# Side-chain replacements in a minibinder against YkuD

The target is the putative L,D-transpeptidase YkuD from Bacillota.

Target sequence: MRECCPDSDAGTKFKVVVHTRELRLDVFRDGKLYKSYPVAVGKPETPTPKGEFTIVNKDGTPGPRFGARWLGLSAPHIGIHGTNHPQSIGRAVSEGCVRLYNPDIEELYWMLPIGTPVTII

Starting binder sequence: DEYERAFREYLRYLLERYGNDPERLKKYIRQYLQNSEQARYFDKATFRRLLREAIKDEELFREIVAAALQ

The two are predicted to dock like this:
């Protein structure tokens, strides 16, 4: 069966695990831990949903509320994005989204294709 | 004052990850000054002082100041 979209990531598989208690996002490449990033997650009143998701859209210019980049998840209104308030990183303060420093979401934006699995625990 | 603490923390993070990559340091510090709401509470002298505290390498310091403040 022929591959539809042969690109630079055709033989590489990424998986993301967001650890809401540890305030950390881990990227696995081909089953091995590749990089870790500090994040902000949802506050207790509006928690980041736990479960299995995928990246379903990407926005390179998502507007000032979302920092440098946006990666939309298969949950309604939930994404992984940057921030122009970097003091929030490492805290449970969002309305549910996962926030990263802008350099970090920039790396993820170019690294992670649509369809990348994201586990939030 | 809260804004100074936040910038110090961010500089430390950037230096830990990109200390050997002056071009990314210049890019990300410039982007912070252009896009962060907190950055508009600082004058250039305050940013220069905070950069001086964080960056001990004189050549790197001068490159960052030139790229981000001038």
């Amino acid at each position: 069966m022929r591959e539809c979209c042969p690109d630079s990531d055709a033989g590489t598989k990424f998986k993301v695990v967001v650890h809401t208690r540890e305030l950390r996002l881990d990227v696995f490449r081909d089953g091995k831990l590749y990089k870790s990033y500090p994040v902000a997650v949802g506050k207790p009143e509006t928690p980041t949903p736990k479960g299995e998701f995928t990246i379903v859209n990407k926005d390179g210019t998502p507007g000032p509320r979302f920092g440098a980049r946006w990666l939309g998840l298969s949950a309604p209104h939930i994404g992984i994005h940057g921030t122009n308030h970097p003091q929030s990183i490492g805290r449970a303060v969002s309305e549910g989204c996962v926030r990263l420093y802008n350099p970090d979401i920039e790396e993820l934006y170019w690294m992670l294709p649509i369809g990348t699995p994201v586990t939030i625990i | 004052d809260e804004y100074e603490r936040a910038f110090r923390e961010y500089l430390r993070y950037l230096l830990e990850r990109y200390g050997n990559d002056p071009e990314r340091l210049k890019k990300y510090i410039r982007q912070y000054l252009q896009n962060s709401e907190q950055a508009r509470y600082f004058d250039k002298a305050t940013f220069r002082r905070l950069l001086r505290e964080a960056i001990k390498d004189e050549e790197l310091f001068r490159e960052i100041v030139a790229a981000a403040l001038q």

All structures and binding outcomes here are computed predictions, not experimental measurements.

## Round 1: Methionine in place of Tyr18

The model suggests that methionine in place of Tyr18 leaves affinity for the target about where it was. On the binder's first helix, the tyrosine rests against target Pro103 and hydrogen-bonds to target Glu107. Methionine keeps only the proline contact, while binder Arg17 trades a hydrogen bond to the target's backbone for a salt bridge with target Asp104, perhaps compensating. The starting design remains the running best.

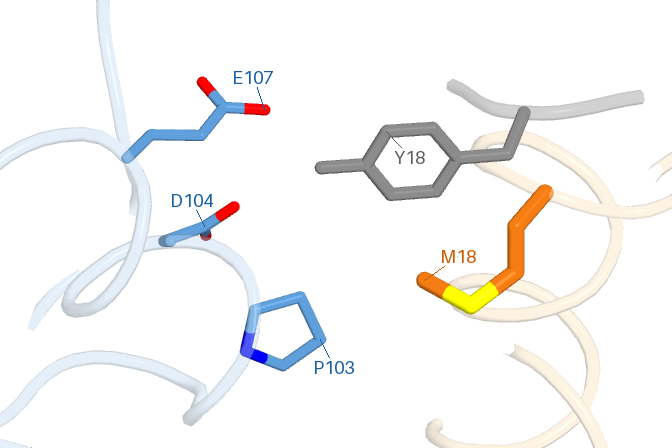
Methionine (orange) in place of binder Tyr18 (gray), with target Pro103, Asp104 and Glu107 (blue). Only one of the repeated predictions is pictured each time, with dashes for its possible hydrogen bonds; the text counts only contacts that most of the models share.

## Round 2: Glutamate in place of Arg5, tryptophan in place of Tyr13

With glutamate in place of Arg5 and tryptophan in place of Tyr13, the running best is predicted to remain by far the better binder. On the first helix, Arg5 lies near the like charge of target Arg91, while Tyr13 fits against target Pro38, Tyr101 and Asp104, hydrogen-bonding to the aspartate. The variant cannot be placed reliably, and neither replacement can be blamed alone. Both are dropped.

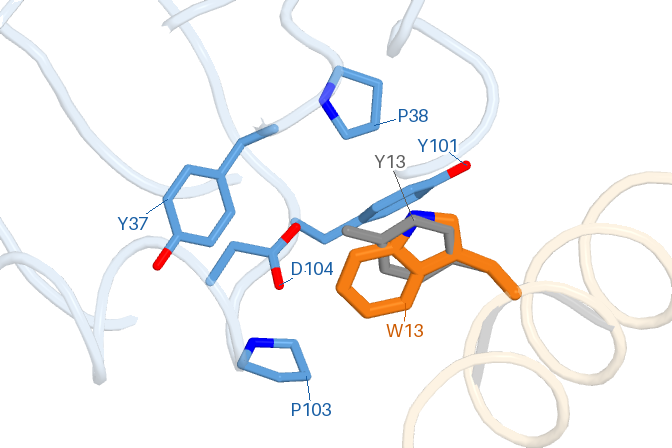
Tryptophan in place of Tyr13, overlaid on the earlier pose, with target Tyr37, Pro38, Tyr101, Pro103 and Asp104.

## Round 3: Glycine in place of Tyr10

Glycine in place of Tyr10 is expected to leave this binder far less able to bind the target. The tyrosine lies against target Tyr101 and Pro103, whose rings suit an aromatic partner, and without it no dependable binding arrangement emerges. Glycine removes that packing surface and may also loosen the first helix. Tyr10 stays.

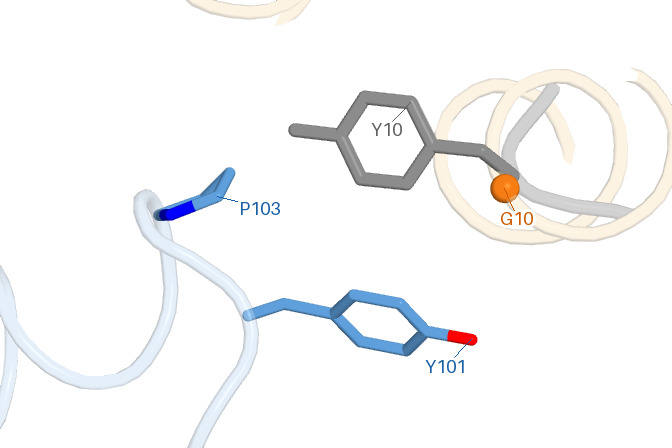
Glycine in place of Tyr10, overlaid on the earlier pose, with target Tyr101 and Pro103.

## Round 4: Arginine in place of Tyr13

The model suggests that arginine in place of Tyr13 leaves affinity much lower than before. Arginine could in principle pair with target Asp104, but the variant's position on the target is uncertain. The site probably favors a ring that covers target Pro38 and Tyr101 while presenting a hydroxyl to the aspartate. The tyrosine is retained.

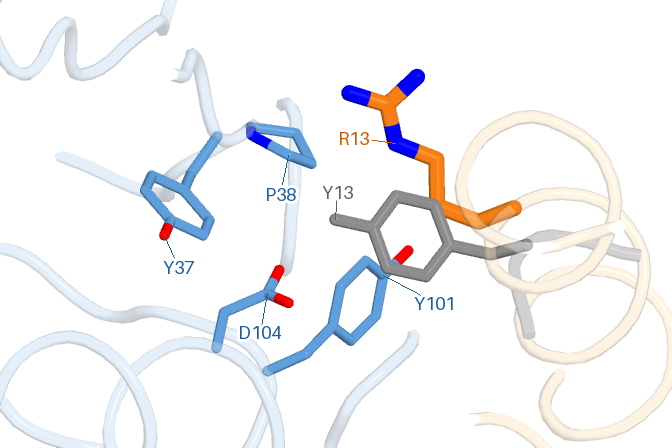
Arginine in place of Tyr13, with target Tyr37, Pro38, Tyr101 and Asp104.

## Round 5: Isoleucine in place of Tyr13, valine in place of Tyr28

If isoleucine goes in place of Tyr13 and valine in place of Tyr28, the running best is expected to be much the better binder. Binder Tyr13 spans target Pro38, Tyr101 and Asp104, and Tyr28 meets target Pro103 from the second helix. Shorter, branched side chains may fall short of these surfaces, but the modelled complex is too uncertain to tell, and the two effects cannot be separated. Neither replacement is kept.

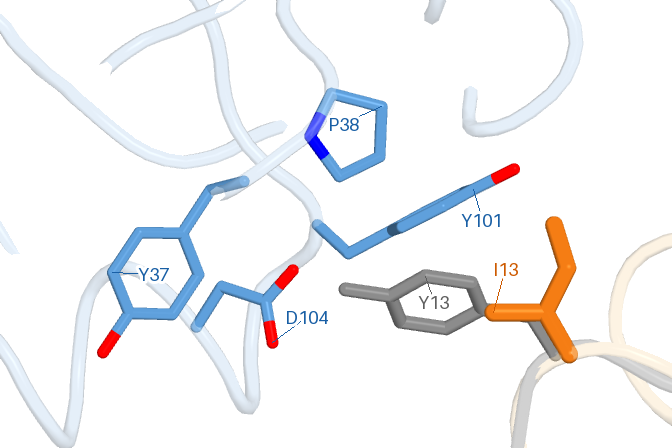
Isoleucine in place of Tyr13, overlaid on the earlier pose, with target Tyr37, Pro38, Tyr101 and Asp104.

## Round 6: Asparagine in place of Tyr18, tyrosine in place of Gln38

Asparagine in place of Tyr18, with tyrosine in place of Gln38, is predicted to leave the binder less able to bind. Originally, Tyr18 reaches target Pro103 and Glu107, and Gln38, on the third helix, leans on target Gln87. The new contacts cannot be assigned with confidence, so lost reach at one position and added bulk at the other are both possible causes. The pair is set aside.

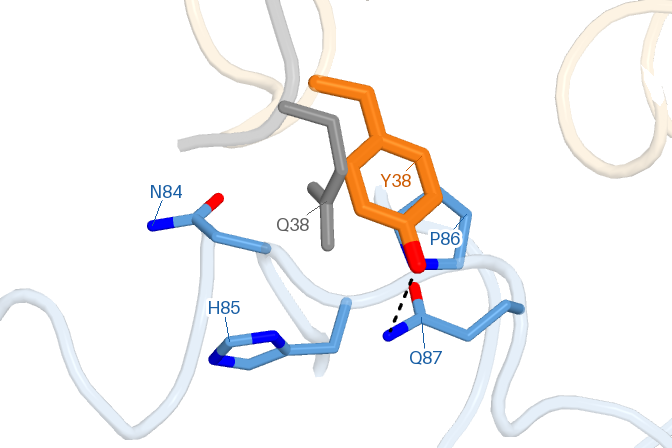
Tyrosine in place of Gln38, with target Asn84, His85, Pro86 and Gln87.

## Round 7: Leucine in place of Glu37

The model suggests that leucine in place of Glu37 lowers affinity sharply. This third-helix glutamate lies against target His85 and hydrogen-bonds to it. A hydrocarbon side chain cannot make that bond, which may be why the variant finds no convincing seat on the target. The running best is unchanged.

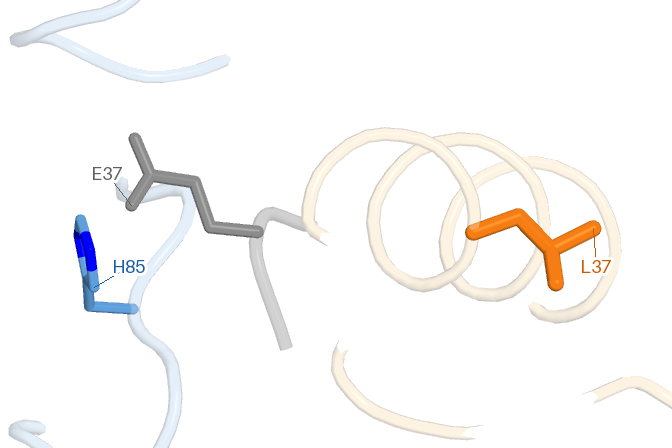
Leucine in place of Glu37, overlaid on the earlier pose, with target His85.

## Round 8: Arginine in place of Glu9

With arginine in place of Glu9, the running best is predicted to be outperformed. The glutamate, on the first helix, has no lasting contact with the target, whereas arginine hydrogen-bonds to the backbone of target Gln87. Its length and ability to donate to a carbonyl plausibly explain the gain, which comes even though binder Tyr18 slips off target Pro103. Arg9 is carried forward.

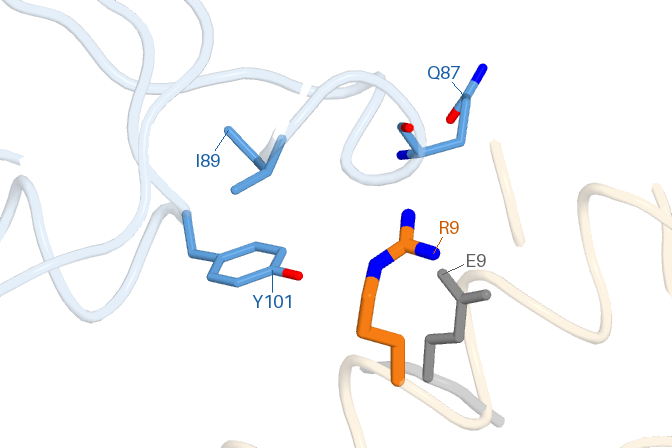
Arginine in place of Glu9, with target Gln87, Ile89 and Tyr101.

## Round 9: Tryptophan in place of Tyr28

Tryptophan in place of Tyr28 is expected to leave the binder better able to bind. Where tyrosine meets only target Pro103, the broader indole also covers target Ala68, Asn102 and Glu106, a likely source of the improvement. Elsewhere, binder Tyr10 gains target Pro86, binder Tyr18 regains target Pro103, and binder Gln31 hydrogen-bonds to target Asn84, although binder Glu37 loses its bond to target His85. Trp28 joins the running best.

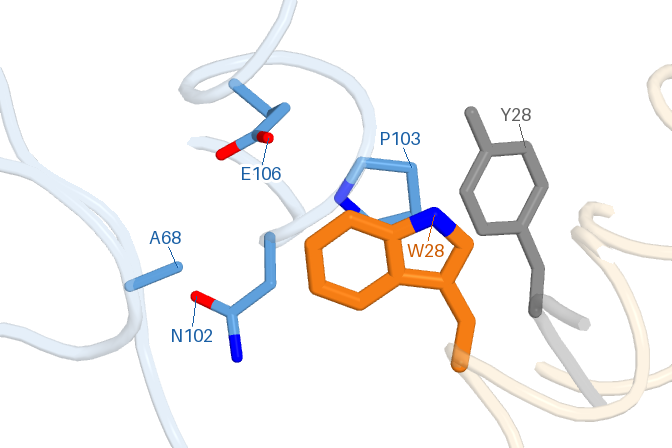
Tryptophan in place of Tyr28, with target Ala68, Asn102, Pro103 and Glu106.

## Round 10: Aspartate in place of Ser36

The model suggests that aspartate in place of binder Ser36 leaves affinity essentially unchanged. The third-helix serine hydrogen-bonds to the backbone of target Asn84, while aspartate finds no regular partner. The bond between binder Glu37 and target His85 returns, possibly balancing the loss. The replacement is not adopted in this round.

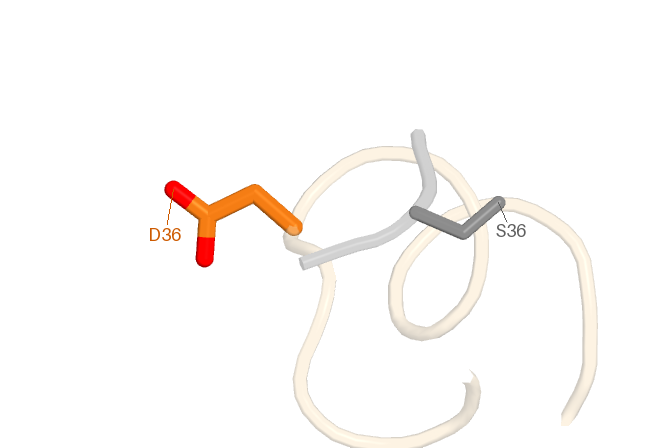
Aspartate in place of binder Ser36, with the earlier binder overlaid on the new pose and no target residue near enough to draw.

## Round 11: Valine in place of Tyr18

If valine goes in place of Tyr18, the running best is predicted to be the better binder by a wide margin. Valine loses the tyrosine's contact with target Pro103, and binder Tyr10 leaves that proline too. Since the longer methionine is tolerated in round 1, insufficient reach is a reasonable explanation, perhaps compounded by valine's poor fit to helices. Tyr18 stays.

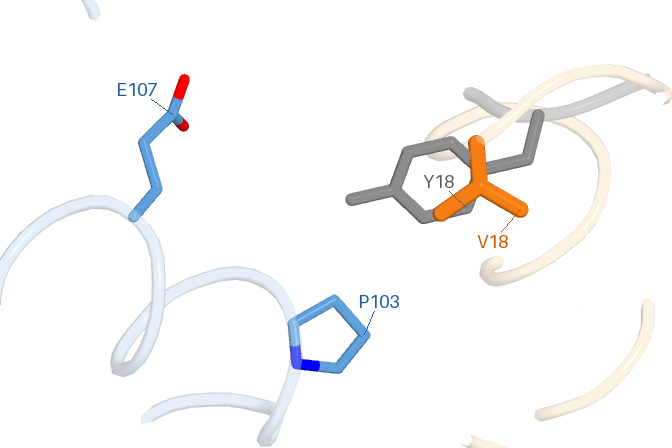
Valine in place of Tyr18, with target Pro103 and Glu107.

## Round 12: Tryptophan in place of Tyr18

Tryptophan in place of Tyr18 is expected to leave the binder less able to bind the target. Both rings sit against target Pro103, so the contacts do not explain the decline. The enlargement that helps at binder position 28 does not transfer here, and it is discarded.

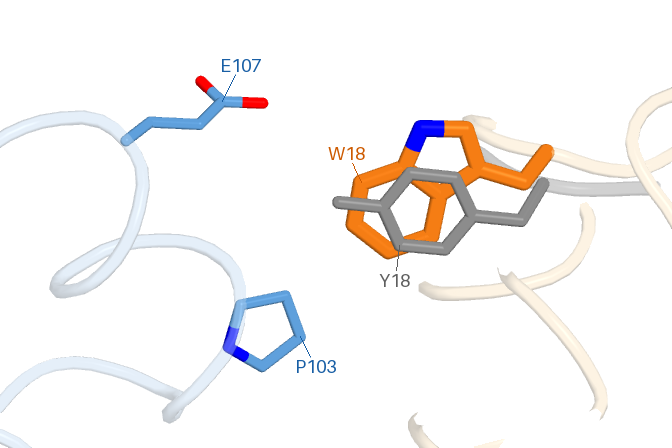
Tryptophan in place of Tyr18, with target Pro103 and Glu107.

## Round 13: Aspartate in place of both Ala6 and Ser36

The model suggests that aspartate in place of both Ala6 and Ser36 of the binder leaves affinity higher than before. On the first helix, Asp6 rests on target Gln87 as alanine does, while Asp36 gives up the backbone bond to target Asn84. Binder Tyr18 now hydrogen-bonds to target Asp104 and the Pro103 backbone and lies against target Glu107, although binder Tyr10, Glu37 and Gln38 shed contacts.

Because Asp36 alone makes little difference, Asp6 probably matters, either by itself or in combination. Both are carried forward.

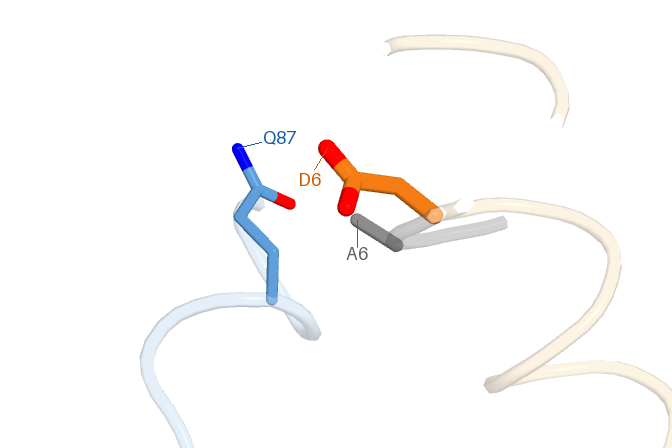
Aspartate in place of Ala6, with target Gln87.

## Round 14: Phenylalanine in place of Tyr18

With phenylalanine in place of Tyr18, the running best is expected to remain the better binder. The ring still meets target Pro103, but the hydrogen bonds and the packing against target Glu107 disappear. Binder Arg24 loses its salt bridge to that glutamate, while binder Arg17 forms bridges to it and to target Asp104. The hydroxyl appears valuable in this arrangement, even though methionine manages without one in the starting design. Tyrosine is retained.

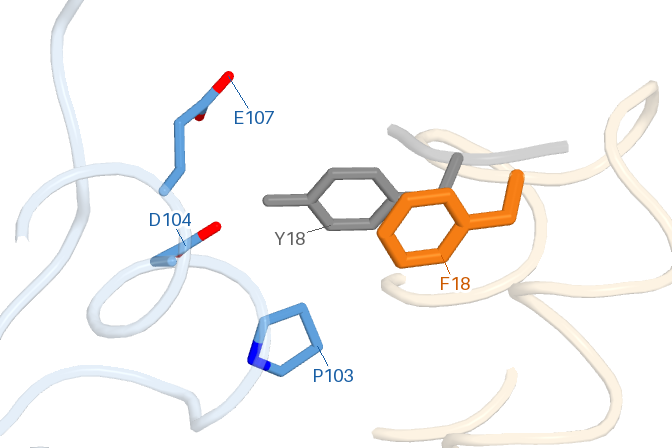
Phenylalanine in place of Tyr18, with target Pro103, Asp104 and Glu107.

## Round 15: Phenylalanine in place of Tyr18, aspartate in place of Arg62

Phenylalanine in place of Tyr18, together with aspartate in place of Arg62, is predicted to leave the binder less able to bind. Position 62, on the fifth helix, makes no persistent target contact with either side chain. The interface changes repeat those of round 14, again pointing to the missing hydroxyl, and the charge reversal brings no evident rescue. Both are dropped.

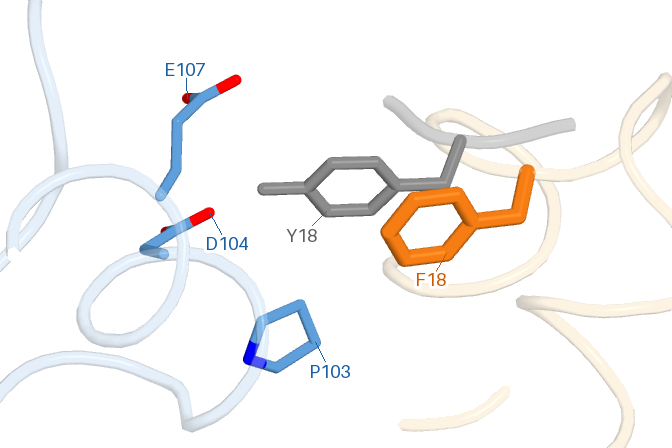
Phenylalanine in place of Tyr18 in the double variant, with target Pro103, Asp104 and Glu107.

## Round 16: Isoleucine in place of Leu11

The model suggests that isoleucine in place of Leu11 leaves affinity roughly where it was. Neither isomer engages the target steadily from this first-helix position. Binder Glu37 regains packing against target His85 as binder Asn35 loses its bond to the backbone of target Asn84, shifts that may cancel. Leucine stays.

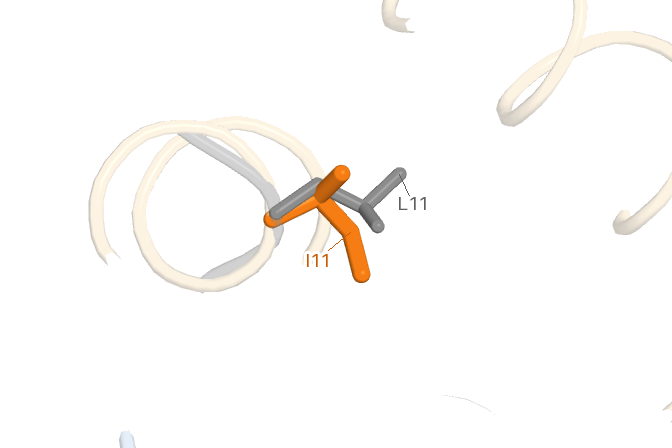
Isoleucine in place of Leu11, with no target residue near enough to draw.

## Round 17: Isoleucine in place of Gln38, phenylalanine in place of Leu51

If isoleucine goes in place of Gln38 and phenylalanine in place of Leu51, the running best is predicted to be far the better binder. Gln38 only grazes target Asn84 and Gln87, and isoleucine holds neither. Position 51, on the fourth helix, has no consistent target contact before or after. Binder Arg17 and Tyr18 lose hydrogen bonds, and binder Arg5 approaches the like-charged target Arg91. This suggests a wider shift that either replacement could cause, and neither is kept.

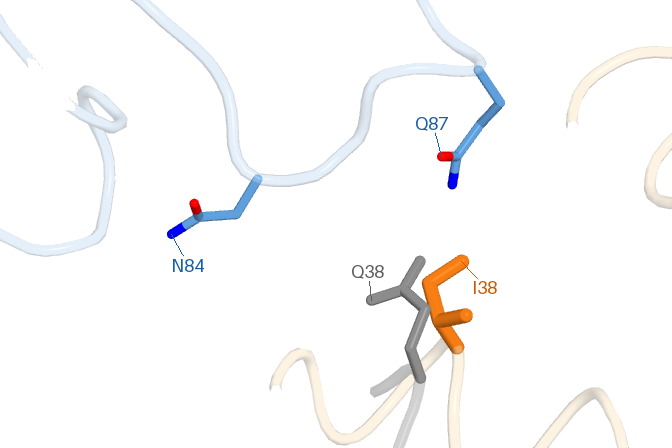
Isoleucine in place of Gln38, with target Asn84 and Gln87.

## The resulting design

The overall best is the round 13 design, carrying Asp6, Arg9, Trp28 and Asp36. It is predicted to bind far better than the starting design, with moderate confidence in its modelled interface.

Final sequence: DEYERDFRRYLRYLLERYGNDPERLKKWIRQYLQNDEQARYFDKATFRRLLREAIKDEELFREIVAAALQ

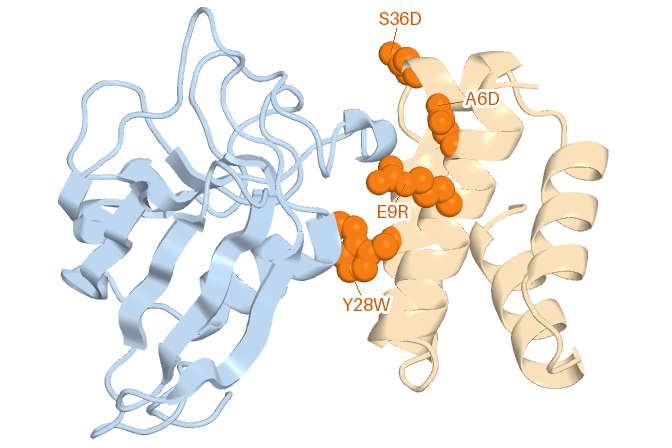
The final complex, with the target pale blue, the binder pale orange and side chains that differ from the start as orange spheres.

## What this target wants from a binder

The predictions favor aromatic side chains around the target's prolines and Tyr101. On the binder, these are tyrosine at position 10 against target Pro86 and Tyr101, tyrosines at 13 and 18 combining packing with hydrogen bonds to target Asp104, and tryptophan at 28 across target Ala68, Asn102, Pro103 and Glu106.

Around these rings they favor polar partners: arginine at binder position 9 for the target backbone (at Ile89 in the final model), glutamate at 37 for target His85, and aspartates at 6 and 36 taken together. Binder Arg24 and Lys27 form modelled salt bridges with target Glu107 and Glu106 respectively, though no round tests them.

The predictions disfavor glycine at binder position 10, arginine at 13, leucine at 37, and valine, tryptophan or phenylalanine at 18. Other changes at 13, and those at 38, fare poorly in pairs, so their individual cost is unknown. Extra bulk appears useful where it reaches new target surface, and the polar groups that already have partners are generally best preserved.